Designing a minibinder against ribonuclease VapC38

The target is VapC38, a ribonuclease from Mycobacterium tuberculosis. Its site for the binder spans helices and loops, mixing hydrophobic side chains with positively charged ones. All structures and binding effects described here come from computation, not measurement.

Target sequence: MALLDVNALVALAWDSHIHHARIREWFTANATLGWATCPLTEAGFVRVSTNPKVLPSAIGIADARRVLVALRAVGGHRFLADDVSLVDDDVPLIVGYRQVTDAHLLTLARRRGVRLVTFDAGVFTLAQQRPKTPVELLTIL

Starting binder, 75 residues: GRRRYSDRELATTFMAAAQLYRASGGRSPLARRAARELERRMDPELLDDASYAAGFRLDMTEEEKERAAEEFLRS

A model of the two together, with the target as the first chain:
Amino acid sequence: MALLDVNALVALAWDSHIHHARIREWFTANATLGWATCPLTEAGFVRVSTNPKVLPSAIGIADARRVLVALRAVGGHRFLADDVSLVDDDVPLIVGYRQVTDAHLLTLARRRGVRLVTFDAGVFTLAQQRPKTPVELLTIL
Amino acid sequence: GRRRYSDRELATTFMAAAQLYRASGGRSPLARRAARELERRMDPELLDDASYAAGFRLDMTEEEKERAAEEFLRS
């Protein structure tokens, strides 16, 4: 079972993403073993996909929601309800505002006994605060 | 210089710098310096979105990305 970070989810959904082939390969091999989204990753996916300031090919909200429905219909998908508070004792040490969402998703993944799949090595660094790292880093080479 | 960059320009320049950094295997001082300065100048929300979108193809050659990063640092 693997929770996809926002960047992995965006890479999966958009064939114009430079990591699309890599995440598709991972998804083909792993999705039937279980893959997940949560409130934060779904919100992040919709926001990035619809933000014309970062994506010239940004789509409308209705289209982004249809893509999300289609993604969630893929076999092996599970929606993880979010029970994490950043004041909980099992949240890793956060040094700055840039780590807030990473720490949240990492904590959710740990609580659910799943891996957090990401292209961002920064999440891996945060995860190393504990002996068992529940992060799969797909950034290759 | 900073007042001349719109949010879209800051995000595009950041994504270009991020792509240069990854293409170099993390060994481009130009890309690293530009990305760090752009991080300081961007609203946190814009930075988050640009970071998540950094893997989208840009309509820019590698040379254009390098020039954009250099021009930004000189601005």
């Amino acid at each position: 079972m693997a929770l996809l970070d926002v960047n992995a989810l965006v890479a999966l959904a958009w064939d114009s993403h430079i990591h699309h082939a890599r995440i598709r390969e991972w998804f083909t091999a792993n999705a039937t073993l279980g893959w997940a989204t949560c409130p934060l990753t779904e919100a992040g996916f919709v926001r990035v996909s619809t933000n014309p300031k970062v994506l010239p090919s940004a789509i409308g909200i209705a289209d982004a929601r249809r893509v999300l429905v289609a993604l969630r219909a893929v076999g092996g998908h599970r929606f993880l309800a979010d029970d994490v508070s950043l004041v909980d004792d099992d949240v890793p040490l956060i040094v700055g505002y840039r780590q807030v969402t990473d720490a949240h998703l990492l904590t959710l993944a740990r609580r659910r006994g799943v891996r957090l799949v990401t292209f961002d090595a920064g999440v891996f660094t945060l995860a190393q605060q504990r002996p068992k790292t529940p992060v799969e880093l797909l950034t290759i080479l | 210089g900073r007042r001349r960059y719109s949010d879209r320009e800051l995000a595009t320049t950041f994504m270009a710098a991020a792509q240069l950094y990854r293409a170099s295997g993390g060994r481009s001082p130009l890309a690293r310096r530009a990305a760090r300065e752009l991080e300081r100048r961007m609203d946190p929300e814009l930075l988050d979105d640009a970071s998540y979108a950094a893997g989208f193809r840009l309509d820019m050659t590698e040379e254009e990305k390098e020039r954009a990063a250099e021009e930004f640092l000189r601005s």

Every replacement is in the binder, and each mutant is built from and compared with the best design so far.

1. Problem: What do S6T, M15I and A53G do to the starting design? Solution: Computed binding is about the same, so the start is retained. In the binder's first and third helices, M15 and A53 both rest against target V54, whereas I15 and G53 only graze it. Binder E45 picks up target R47 as binder D49 loses some packing, which may even things out. Binder position 6 makes no lasting contact.

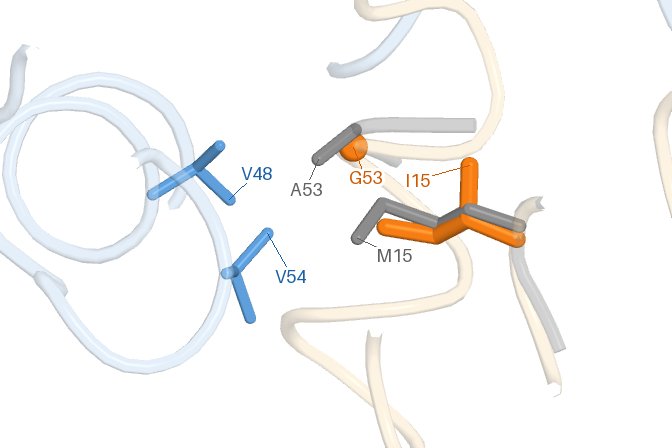
A53G and M15I near target V48 and V54, with old side chains gray, new ones orange and target residues blue. Dashes in these pictures mark polar contacts in a single prediction; the text follows the consensus of the predictions, so the two can differ.

2. Problem: How does the binder fare with R4E, R22E and Y52R? Solution: It is predicted to bind slightly better, and all three replacements carry forward. In the third helix, R52 keeps the tyrosine's packing against target V6 and V48, plausibly through its long aliphatic stem, but gives up target N7. Binder E22 skims target I18 and H19, while binder position 4 stays unengaged. Reduced positive charge may suit this basic site, but no single replacement can be credited.

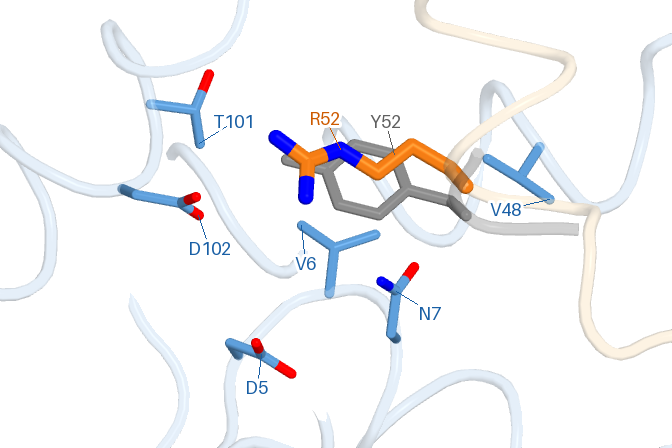
Y52R among target V6, N7, V48 and D102.

3. Problem: What follows from A35L, A53G and M60L? Solution: Predicted binding hardly moves, and the mutant is set aside. Removing the methyl group at binder position 53 again loosens its contact with target V54, and neither new leucine engages the target. Target R47 trades a salt bridge with binder E45 for one with binder D48, perhaps an even exchange.

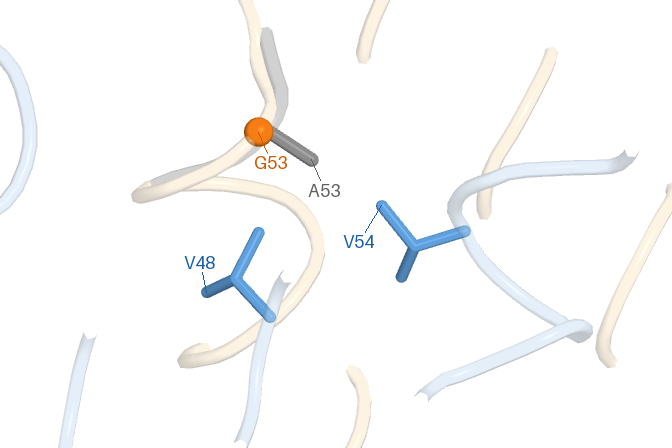
A53G beside target V48 and V54.

4. Problem: Suppose the replacements are M15V, E22H and R57S: what happens? Solution: Computed binding goes down sharply, and none is kept. Beforehand, binder M15 lies against target V54, binder E22 brushes target I18 and H19, and binder R57 shares a backbone hydrogen bond with target S16. The mutant cannot be placed reliably on the target. Valine may be too short, or serine may alter the loop, but the cause remains open.

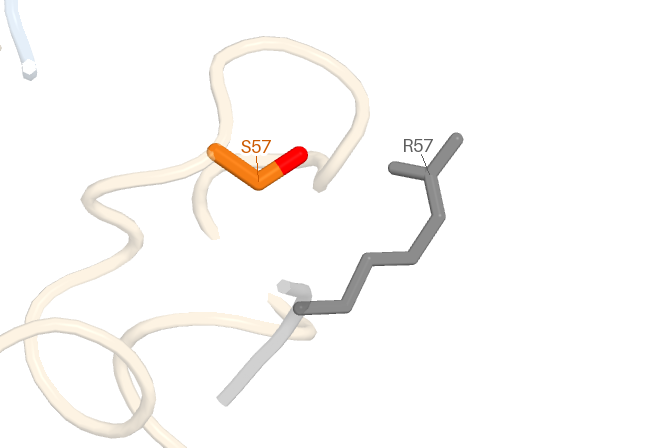
R57S, with the old binder laid onto the new pose and no target residue near enough to draw.

5. Problem: What if R52Y restores the tyrosine, alongside P29E and R36E? Solution: The set is computed to be about neutral and is not adopted. Binder Y52 regains target N7 while holding target V6 and V48, and the two glutamates in the second helix find no steady partner. That hydrophobic patch appears to accept either an aromatic ring or an arginine stem.

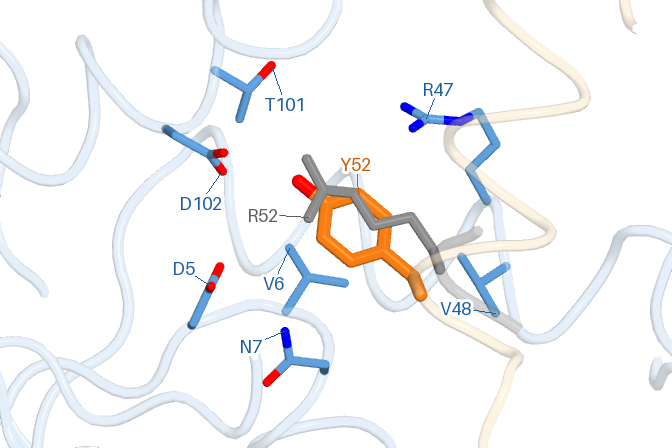
R52Y with target V6, N7, R47 and V48.

6. Problem: Where do T13L, P29E and A53G take the design? Solution: Computed binding goes up, making this the best design so far. Binder G53 only brushes target N7, V48 and V54, and binder L13 and E29 have no lasting target contact. Elsewhere, binder Q19 settles against target I18, while binder E45 loses its salt bridge. Since A53G and P29E also occur in neutral mutants, L13 may be helping by favoring the first helix, but it is never tested alone.

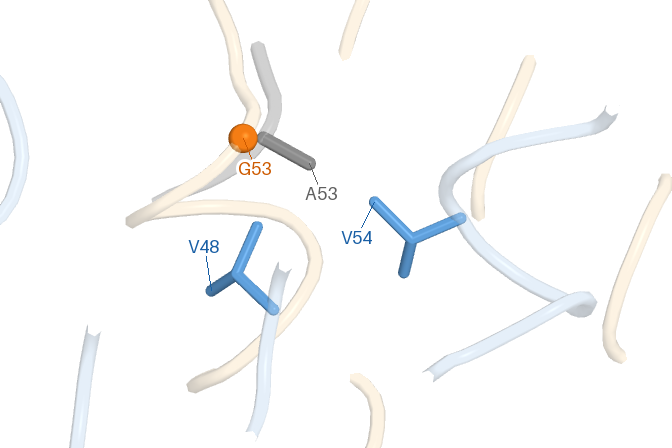
A53G next to target V48 and V54.

7. Problem: What is the effect of A35L, E37R and M60L together? Solution: This mutant is predicted to bind about as well, and it is not carried forward. None of these positions holds the target before or after. Salt bridges appear between binder E45 and target R47 and between binder R52 and target D102, while binder Q19 leaves target I18. Extra salt bridges need not raise predicted binding.

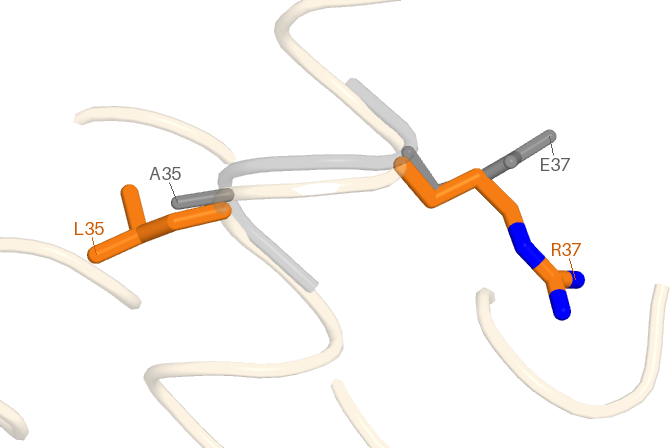
A35L and E37R, with no target residue close enough to show.

8. Problem: And if E37R and M60L come with M15I instead? Solution: The combination is computed to be slightly favorable, and all three are kept. Binder I15 touches target V54 more lightly than methionine does, but binder F56 now packs against that valine too, and binder E45 pairs with target R47. The other two replacements make no steady contact. The shorter side chain may let the phenylalanine settle in, though the background also differs from earlier tests of M15I.

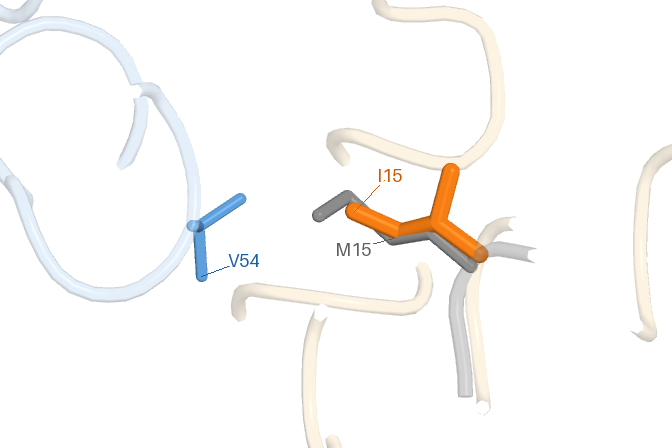
M15I beside target V54.

9. Problem: How do R8A, A11V and F72Y play out? Solution: The mutant is predicted to bind far worse and is dropped. In the first helix, binder R8 lies along target K53 and P56, whereas alanine scarcely reaches that lysine. Binder L46 also loses target K53, and binder R36 comes near the like-charged target R98. Binder V11 still contacts target V54, and binder position 72 remains off the interface. Lost packing around the lysine is a plausible cause, though the other replacements could contribute.

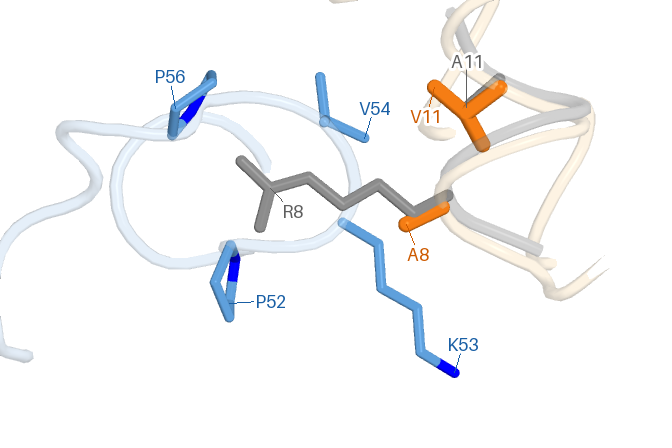
A11V and R8A facing target P52, K53, V54 and P56.

10. Problem: What should we expect of D7W, A11D and A50W? Solution: They are computed to be strongly unfavorable, leaving the best design so far unchanged. In that design, binder D7 forms a salt bridge with target K53, while binder A11 rests on target V54 and binder A50 grazes it. No dependable bound arrangement emerges for the mutant. Removing a charge pair, setting a carboxylate against valine and adding bulky rings could each be responsible.

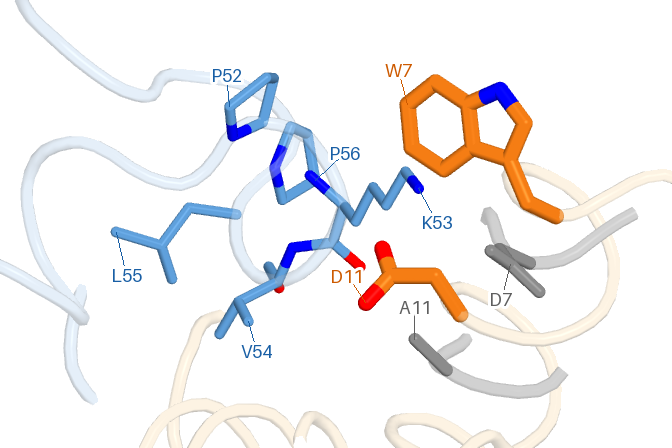
A11D and D7W by the target loop from P52 to P56.

11. Problem: Which way does the design move with E4P, E29D and L60E? Solution: Computed binding goes down, so these are discarded. None of the three positions has a steady target partner in either design, so direct contacts do not explain the result. Despite gains elsewhere, binder Q19 loses target I18 and binder F56 loses target V54, possibly reflecting a change in the binder's own shape.

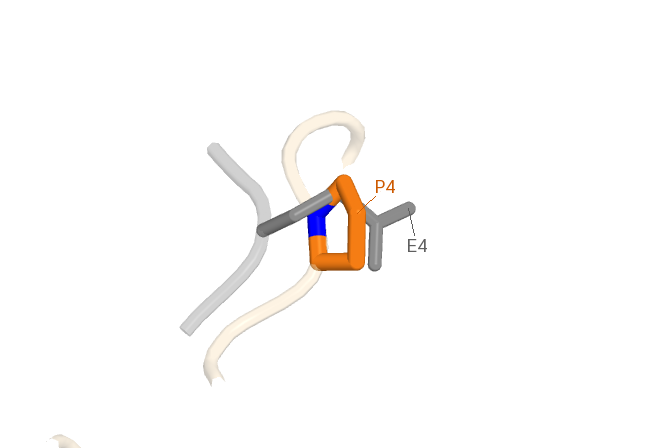
E4P, with no target residue within drawing distance.

12. Problem: What comes of R8Y, E39R and E45W? Solution: This mutant is predicted to bind much worse, and it goes no further. It replaces binder E39 and E45, which form salt bridges with target R98 and R47 respectively, and the arginine lying on target K53 and P56. Its placement is too uncertain to assign new contacts. Losing both acids and putting a positive charge near target R98 probably hurts, though the effects cannot be separated.

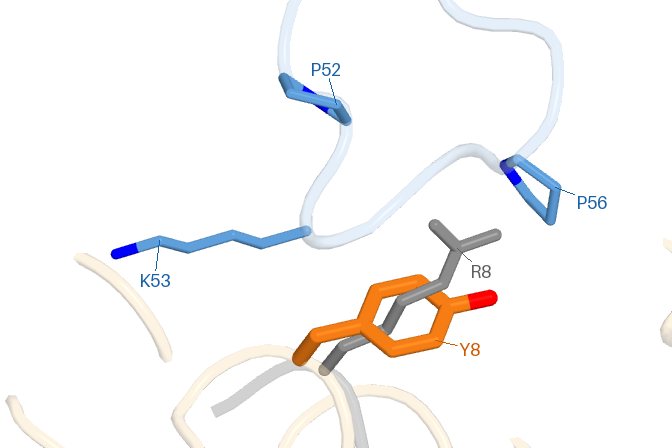
R8Y near target P52, K53 and P56.

13. Problem: How does the design respond to E22R, R52E and G55F? Solution: Computed binding goes down steeply, and the set is rejected. Binder position 22 loses its hydrogen bond to target H19, and binder E52 contacts target V48 and V54 but no longer V6. Binder F55 keeps the backbone hydrogen bond to target I18 and adds packing on target H17, I18 and H19, yet binder D7 and R8 stop packing against target K53. The ring may shift the binder, or glutamate may suit the valines poorly.

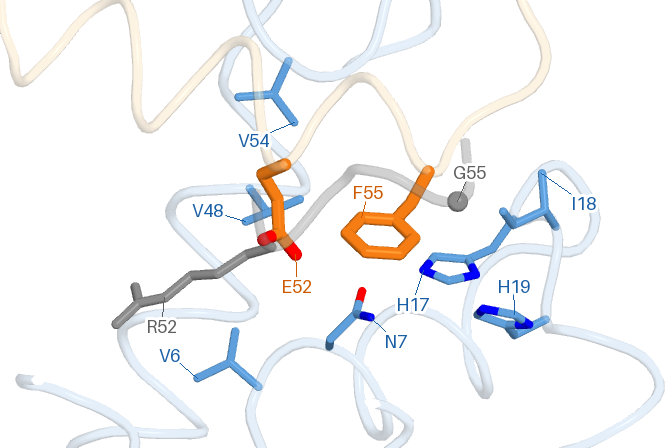
R52E and G55F with target V6, H17, I18, H19, V48 and V54.

14. Problem: What happens when E4R, E22R and R37E restore three starting residues? Solution: Predicted binding is essentially unchanged, and the best design so far stands. Binder R22 merely brushes target H19, where glutamate makes a hydrogen bond, and binder positions 4 and 37 remain unengaged. That bond therefore seems dispensable, which points toward R52E or G55F as the trouble in the previous mutant.

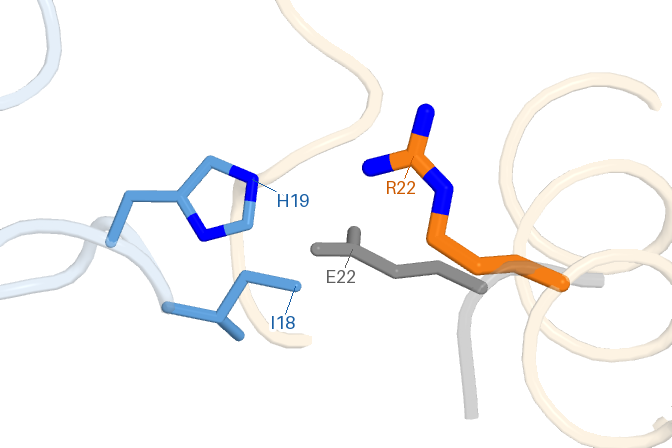
E22R beside target I18 and H19.

The overall best is mutant 8, carrying R4E, T13L, M15I, R22E, P29E, E37R, Y52R, A53G and M60L. It is predicted to bind far better than the start, with moderate confidence in its modelled interface.

Final sequence: GRREYSDRELATLFIAAAQLYEASGGRSELARRAARRLERRMDPELLDDASRGAGFRLDLTEEEKERAAEEFLRS

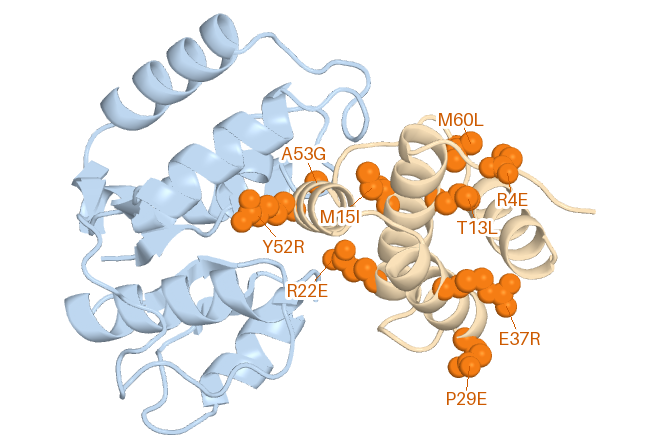
The whole final complex, with the target pale blue, the binder pale orange and side chains that differ from the start as orange spheres.

What, then, does this target want? The predictions favor acidic binder residues opposite its positive charges: D7 at target K53, E39 at target R98, and E45 and D49 at target R47. They also favor a long side chain such as binder R8 along target K53 and P56, with binder L46 against the same lysine.

Around target V54, the favored binder has small A11 and G53 and hydrophobic I15. Its aromatic F56 lies among target V10, W14, H17, V48, V54 and L55, although no mutant tests that ring. Arginine or tyrosine at binder position 52 covers target V6 and V48, and binder G55 offers a backbone hydrogen bond to target I18.

The predictions disfavor combinations that strip away the acidic partners, shorten binder R8, put acids against the target's valines or add bulk at binder positions 11, 50 and 55, as well as M15V with E22H and R57S. Because the replacements come in groups, each preference for a single position remains an inference.